Scientist: What surface does this nanobody cover on its target, a bacterial anti-sigma factor antagonist?

Colleague: A largely hydrophobic patch of helices and adjoining loops, with charged residues at its edges.

Scientist: The target sequence is MAVFQYSSTKHGGVTVIHIGGSLDAETSPKFDSKIKGEIDKGARKIVCNMAHLDYIASAGLGVLIAANDILSKQGGEIRLSAMNEKIKKIFKLLGFIRLFKLFESDQKAIDSFKGL

The starting nanobody is QVQLVETGGGLVQAGGSLRLSCAASGNISSIVTIGWFRQAPGKQRELVAAIILGSVINYADSVKGRFTISRDNTKGSVYLQMNSLKPEDTAVYYCAAFELLPENKIIEYWGRGTQVTVSS

In silico complex, binder last:
């Protein structure tokens, strides 16, 4: 089983990233490099699908925070989709739910950017 | 282990101010979130203000502009300055810290709470 999985596609002006497996101290640098690469190539509106994410450590949470901070300075944002209930509970308890907009599906998250 | 001790609660008239202090001791190196929660009689405990990953601050909408959370990094103390207090701010205020462990486990640390009563 792959420890961390990453893919991205474009849907108009929105970059949709799918992550899966585990985000821990060993895998978070790869996520960091990949998402910063998207931003460097001009991504501004990002949907991060978390449907297949089994585990997230503070390092992985930190990558999301840092990427969103970079994007906010460039007029962009990360929005999250398809988070399972276990991960969602962690985000709620740690206060991360208020930092990101969460959607049940990629399409709803993509559509949320159309009013911008 | 993390231990949290609140001080600074009391009785104050509406429009007044209070400053709550939370002394945090123990191994705080893996704390992701630290802040203040409150629980009024018959109500569920709710977030008031928190510091996330040492830098990002989150406030409940009902307290924005009136309450300020701050932290003394050298002492590990967390403070809540409460201005323009209203009777609806009456509650037991808890300092809380949250540690994220492997496999998505969260350890919650709570103080005993301090009563804040705002009279009209």
């Amino acid at each position: 089983m792959a420890v961390f999985q990453y893919s991205s596609t474009k849907h108009g002006g929105v970059t949709v990233i799918h992550i899966g497996g585990s985000l821990d101290a060993e895998t978070s640098p790869k996520f960091d490099s990949k998402i910063k690469g998207e931003i460097d190539k001009g991504a501004r509106k990002i949907v991060c699908n978390m449907a297949h994410l089994d585990y997230i450590a503070s390092a992985g949470l930190g990558v999301l925070i840092a990427a969103n901070d970079i994007l906010s300075k460039q007029g962009g944002e990360i929005r999250l989709s398809a988070m399972n209930e276990k991960i969602k509970k962690i985000f709620k308890l740690l206060g991360f739910i208020r930092l990101f907009k969460l959607f049940e599906s990629d399409q709803k998250a993509i559509d949320s950017f159309k009013g911008l | 282990q993390v231990q949290l001790v609140e001080t600074g609660g009391g009785l104050v008239q509406a429009g007044g101010s209070l400053r709550l202090s939370c002394a945090a001791s123990g191994n705080i190196s893996s704390i992701v979130t630290i802040g203040w929660f409150r629980q009024a009689p018959g109500k569920q405990r709710e977030l008031v203000a928190a510091i996330i990953l040492g830098s990002v601050i989150n406030y409940a909408d009902s307290v924005k502009g009136r309450f300020t959370i701050s932290r003394d990094n050298t002492k590990g103390s967390v403070y809540l300055q409460m201005n323009s207090l209203k009777p609806e701010d009456t509650a037991v205020y808890y300092c809380a810290a949250f540690e994220l462990l492997p496999e998505n486990k969260i350890i919650e640390y709570w103080g005993r709470g301090t009563q804040v009563t705002v009279s009209s």

Colleague: Numbering runs sequentially along each chain, without an antibody scheme. Every structure and binding outcome here is a computer prediction, not a measurement. Each variant alters the nanobody and is compared with the reference, the best design so far.

Scientist: With leucine in place of Ile52 and valine in place of Ile106, does the binder hold on any differently?

Colleague: Yes, it is predicted to hold better, and becomes the reference. Leu52 in CDR2 keeps isoleucine's contacts with target Gly95, Phe96 and Leu99. Val106 in CDR3 keeps target Leu93 and Leu94 but loses Ile90, while binder Asn58 stops resting against target Arg98. These contacts don't explain the gain, and neither substitution can be credited alone.

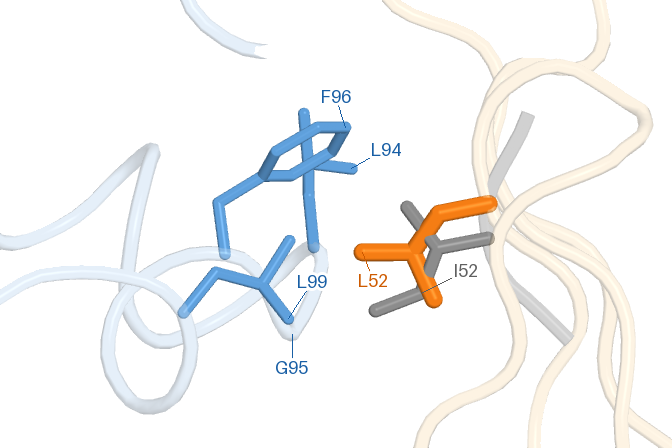
Leucine in place of Ile52 near target Gly95, Phe96 and Leu99, with the old side chain gray, the new orange and target residues blue. The close-ups each come from a single predicted structure, whose polar contacts are dashed; a bond that most other predictions lack is treated as absent in the text.

Scientist: Does isoleucine in place of Thr33 make it less sticky?

Colleague: Yes, far less in the prediction, with no reliable binding pose. Thr33 in CDR1 lies against target Leu94 and hydrogen-bonds to its backbone. Isoleucine is bulkier and lacks the hydroxyl, and either difference could matter.

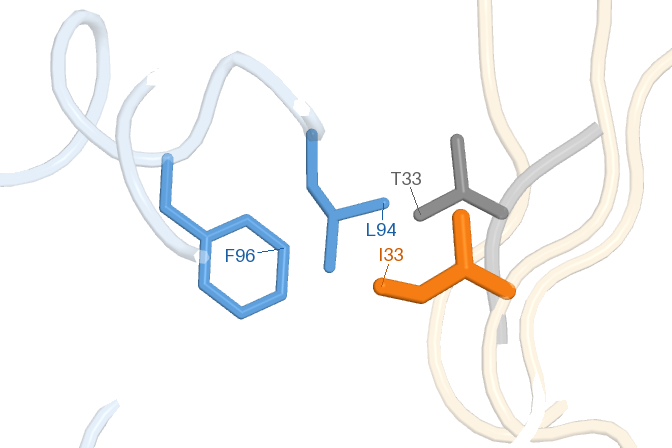
Isoleucine in place of Thr33, near target Leu94 and Phe96.

Scientist: Is the variant with glycine in place of Tyr59 and tyrosine in place of Asn104 a stronger binder?

Colleague: No, it is predicted to be about equivalent, so neither is kept. Gly59 in CDR2 loses a backbone hydrogen bond to target Arg98. In CDR3, Tyr104 still bonds to the target's Asp54 backbone, trades the Ile56 bond for one to Tyr55, and reaches Ile87. Gains and losses may cancel.

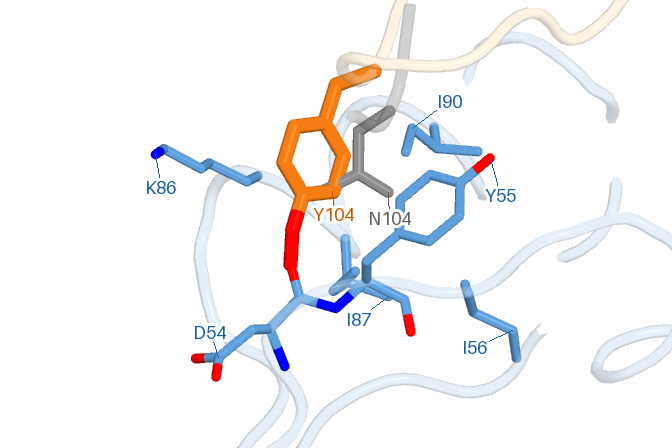
Tyrosine in place of Asn104, near target Asp54, Tyr55, Ile56 and Ile87.

Scientist: Does binding go down with tyrosine in place of Phe98?

Colleague: No, predicted binding stays about level. Either ring in this CDR3 position rests against target Leu93 and Leu94, and the added hydroxyl finds no partner on the target.

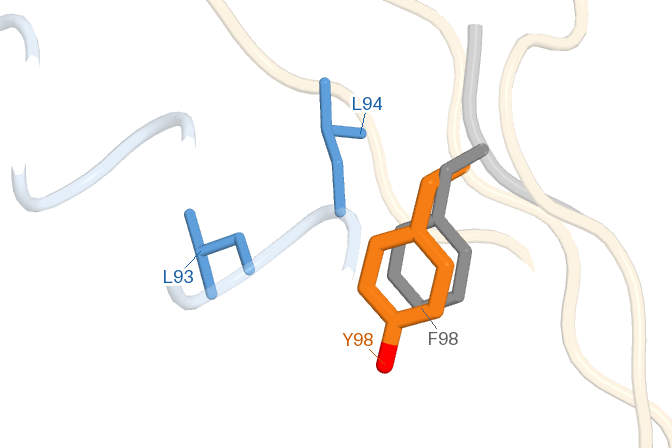
Tyrosine in place of Phe98, near target Leu93 and Leu94.

Scientist: Does aspartate in place of Asn58 change its hold?

Colleague: Yes, the modelled hold improves, making this the reference. Asn58 in CDR2 hydrogen-bonds to the target's Gly95 backbone, whereas aspartate forms a salt bridge with target Arg98. Pairing opposite charges apparently outweighs losing that bond and the one from binder Asn104 to target Ile56.

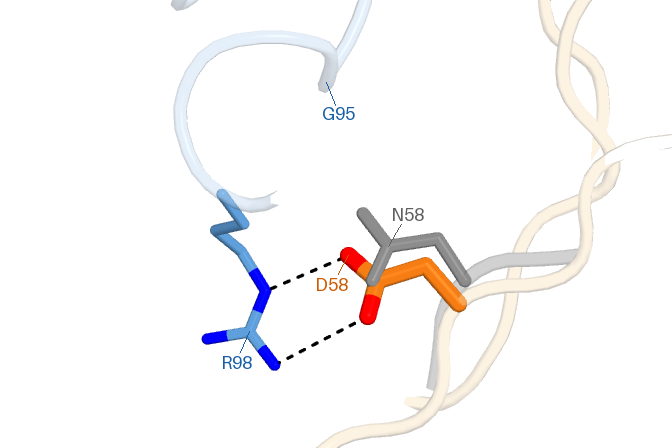
Aspartate in place of Asn58, near target Gly95 and Arg98.

Scientist: Is it less sticky with glutamine in place of Tyr59 and methionine in place of Pro102?

Colleague: Yes, it is predicted to be less sticky. Gln59 loses the backbone bond to target Arg98, while Met102 in CDR3 gains one to target Tyr55, which proline only grazes. Binder Val32 and Leu53 also leave target Phe96. That lost packing may contribute, but the substitutions' effects can't be separated.

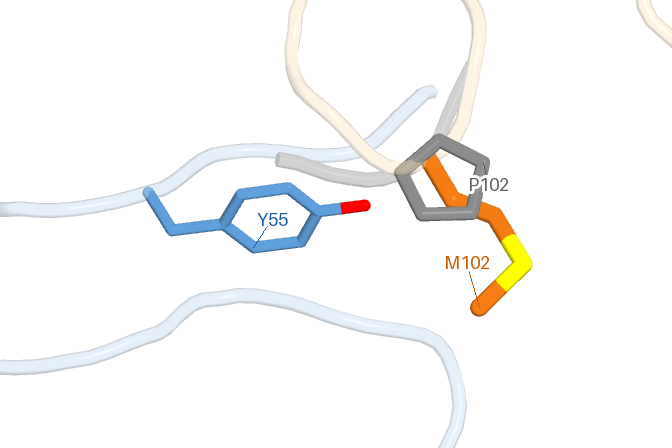
Methionine in place of Pro102, near target Tyr55.

Scientist: Do asparagine in place of Thr33 and phenylalanine in place of Tyr59 make a stronger binder?

Colleague: No, the prediction is far weaker, and the pose uncertain. Asparagine is polar, but its shape may not reproduce threonine's bond to target Leu94. A contribution from Phe59, at the position that bonds to target Arg98, remains possible.

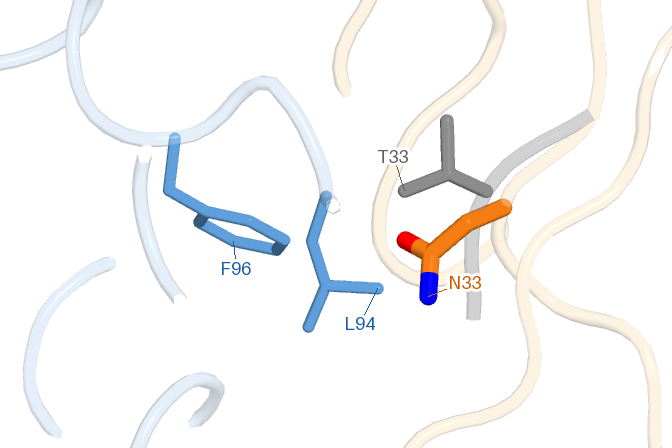
Asparagine in place of Thr33, overlaid on the reference pose near target Leu94 and Phe96.

Scientist: Does binding drop with leucine in place of Ile57?

Colleague: No, computed binding is about level. Neither side chain at this CDR2 position makes lasting contact with the target.

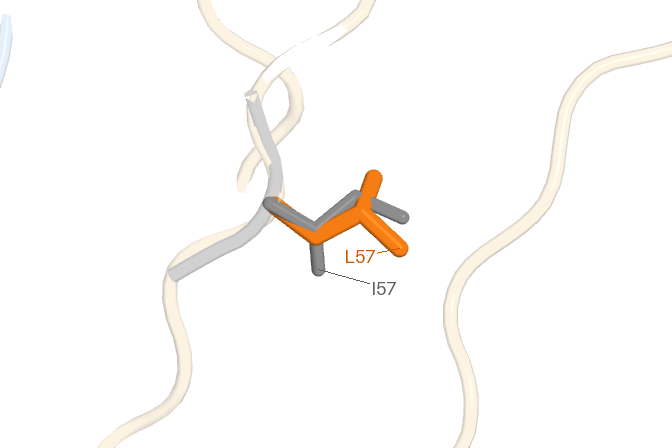
Leucine in place of Ile57, with no target residue close enough to draw.

Scientist: With lysine in place of Leu52 and valine in place of Leu53, does it hold differently?

Colleague: Yes, its predicted hold is far worse, with no dependable pose. Lysine brings charge to the hydrophobic site at target Phe96 and Leu99. Valine shortens a side chain that reaches target Ser58, Leu61 and Phe96. Either could be costly.

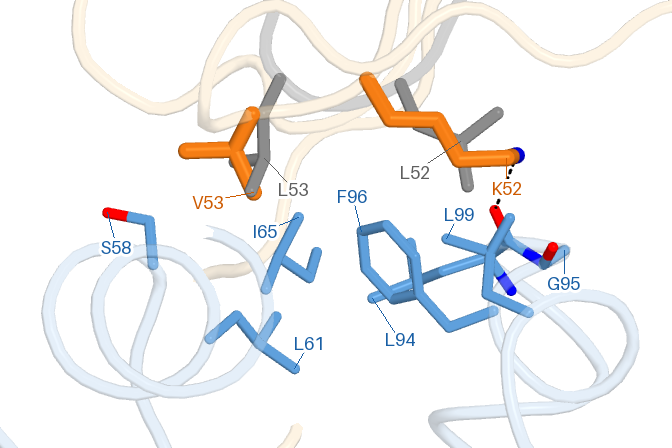
Lysine in place of Leu52 and valine in place of Leu53, near target Leu61, Phe96 and Leu99.

Scientist: Does glycine in place of Ser55 make it less sticky?

Colleague: Yes, according to the prediction. Neither residue steadily touches the target, so contacts don't explain it. Glycine might make CDR2 too flexible.

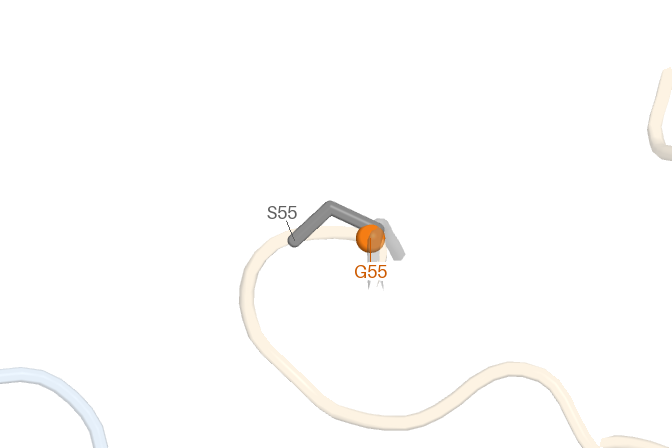
Glycine in place of Ser55, with no target residue close enough to draw.

Scientist: Is it stronger with methionine in place of Thr33?

Colleague: No, it is predicted to be far weaker. Methionine loses the hydrogen bond and only brushes target Leu94, while binder Val32 leaves target Phe96. New contacts nearby with target Ser58 and Ile65 evidently don't compensate. The site seems to suit threonine's compact shape and hydroxyl.

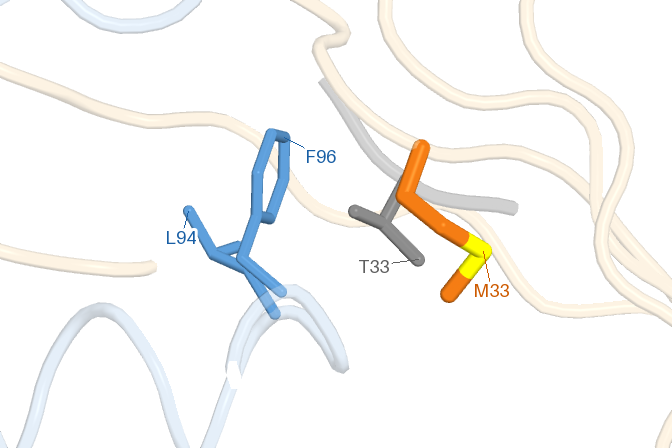
Methionine in place of Thr33, near target Leu94 and Phe96.

Scientist: Does binding fall with glutamine in place of Leu52 and valine in place of Glu108?

Colleague: Yes, predicted binding falls sharply, and no pose is trustworthy. Glu108 in CDR3 only skims target Leu93, so the likelier cause is a polar amide replacing leucine against target Phe96 and Leu99, though this pair doesn't isolate it.

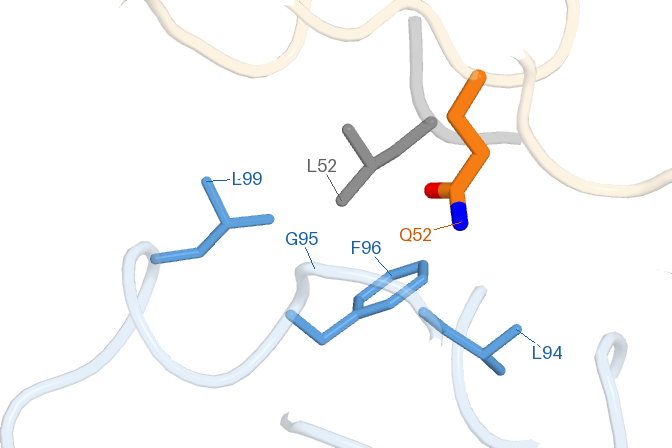
Glutamine in place of Leu52, overlaid on the reference pose near target Phe96 and Leu99.

Scientist: Now that the reference carries Asp58, how does isoleucine in place of Thr33 affect its hold?

Colleague: The predicted hold is again far worse, without a reliable pose. The salt bridge apparently cannot make up for losing threonine's fit against target Leu94.

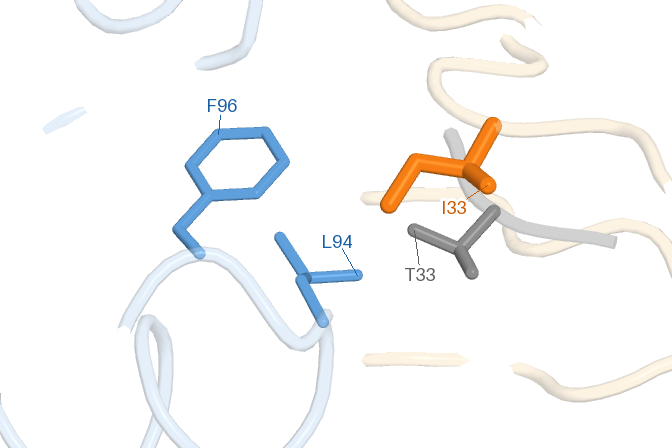
Isoleucine in place of Thr33, near target Leu94 and Phe96.

Scientist: Is it less sticky with isoleucine back in place of Leu52?

Colleague: No, about equally sticky in the model, so leucine stays. Both contact target Gly95, Phe96 and Leu99. This hints that Val106 matters more to the first variant's gain, although the background differs.

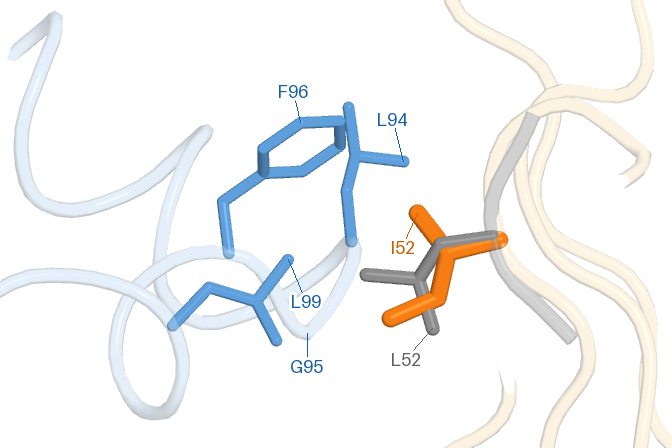
Isoleucine in place of Leu52, near target Gly95, Phe96 and Leu99.

Scientist: Does glycine in place of Val32 give a stronger binder?

Colleague: No, a far weaker one is predicted, with its placement uncertain. Val32 in CDR1 nestles against target Leu94 and Phe96. Removing its side chain probably leaves a gap and may loosen the loop carrying Thr33.

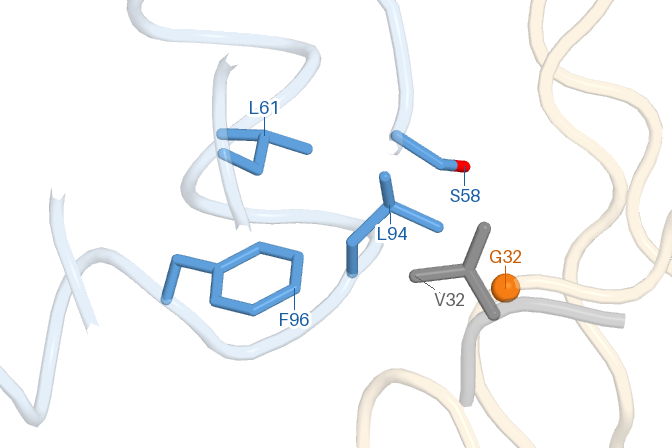
Glycine in place of Val32, near target Leu94 and Phe96.

Scientist: Does binding go down with arginine in place of Asn104?

Colleague: Yes, computed binding goes down. Arginine keeps the bond to the target's Asp54 backbone and the contacts with Tyr55 and Ile90, but brings positive charge near target Lys86. Repulsion seems likelier than bulk, since tyrosine appears tolerated here.

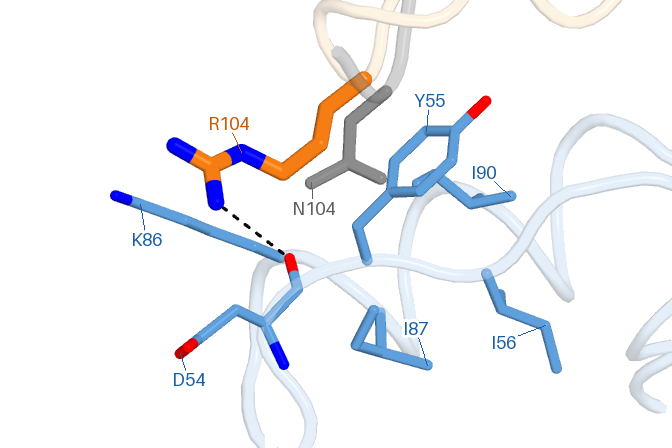
Arginine in place of Asn104, near target Asp54, Tyr55, Lys86 and Ile90.

Scientist: With lysine in place of Leu52 and valine in place of Leu101, does the hold change?

Colleague: Yes, the modelled hold is far poorer. Lys52 bonds to the target's Gly95 backbone, but loses Leu99 and sits near the like charge of Arg98. Binder Thr33 also stops packing against target Leu94. Position 101 in CDR3 only grazes target Tyr55 either way, so lysine is the main suspect.

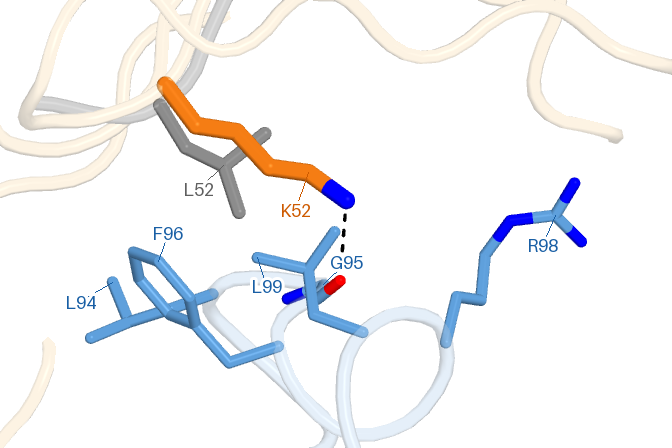
Lysine in place of Leu52, near target Gly95, Phe96, Arg98 and Leu99.

Scientist: Does aspartate in place of Glu103 make it less sticky?

Colleague: No, it is predicted to be far stickier, and becomes the reference. Glu103 brushes target Tyr55, while aspartate has no steady target contact. However, binder Pro102 gains a backbone bond to target Tyr55, and binder Asn104 moves its bond from the target's Asp54 backbone to Ile56. The shorter side chain may help indirectly, by settling CDR3.

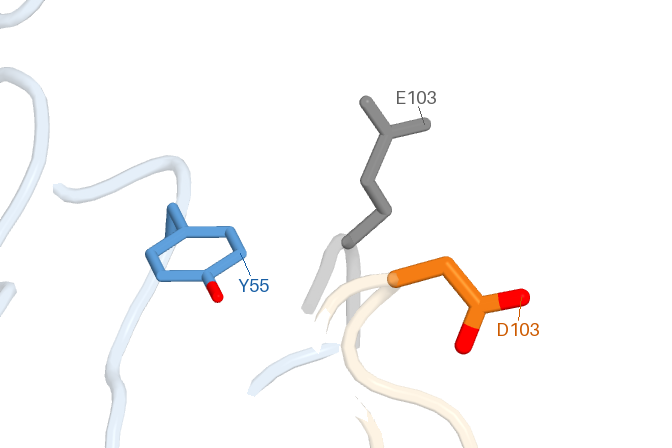
Aspartate in place of Glu103, near target Tyr55.

Scientist: Is it stronger with glycine in place of Leu52 and isoleucine in place of Val106?

Colleague: No, far weaker in the prediction, with no convincing pose. Val106 here contacts target Ile90, Leu93 and Leu94, as isoleucine does in the starting design. That points toward Gly52, which has no side chain to cover target Phe96 and Leu99.

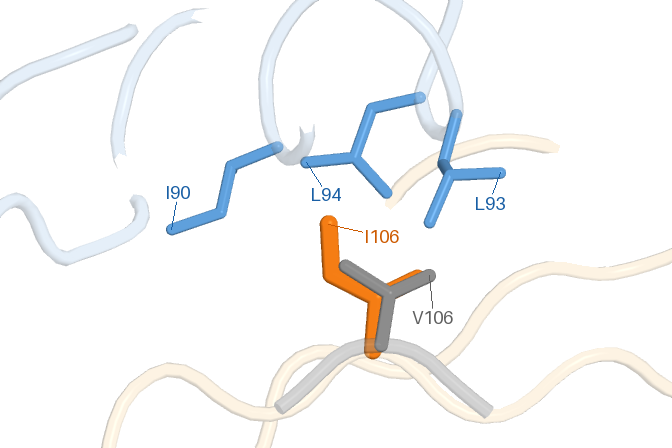
Isoleucine in place of Val106, overlaid on the reference pose near target Ile90, Leu93 and Leu94.

Scientist: Which design comes out best overall?

Colleague: The one carrying Leu52, Asp58, Asp103 and Val106. It is predicted to bind far better than the start, with a confidently modelled interface.

Its sequence is QVQLVETGGGLVQAGGSLRLSCAASGNISSIVTIGWFRQAPGKQRELVAAILLGSVIDYADSVKGRFTISRDNTKGSVYLQMNSLKPEDTAVYYCAAFELLPDNKVIEYWGRGTQVTVSS

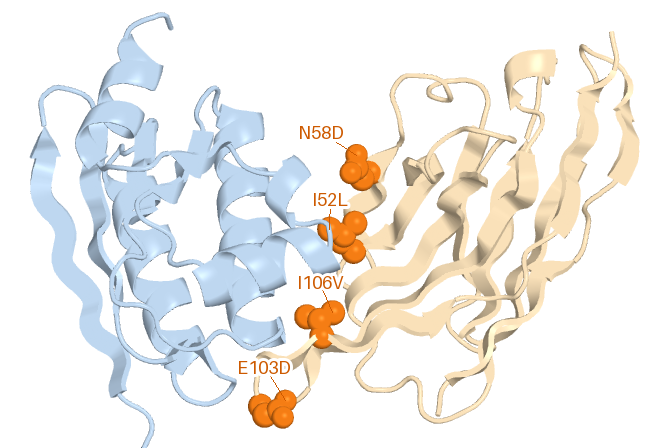
The final complex, with the target pale blue, the binder pale orange and side chains that differ from the start as orange spheres.

Scientist: What does this target want from a binder?

Colleague: The predictions favor hydrophobic cover over target Leu94, Phe96 and Leu99, centered on binder Val32 and leucine or isoleucine at 52. Binder Leu53, Val56, Leu100 and Val106 extend that cover. They also favor Thr33 bonding to the target's Leu94 backbone, Asp58 pairing with target Arg98, and Asp103 in a CDR3 that bonds to target Tyr55 and Ile56.

On the binder, they argue against larger residues at 33, glycine at 32 or 55, positive charge at 104 and, though only from paired substitutions, lysine, glutamine or glycine at 52.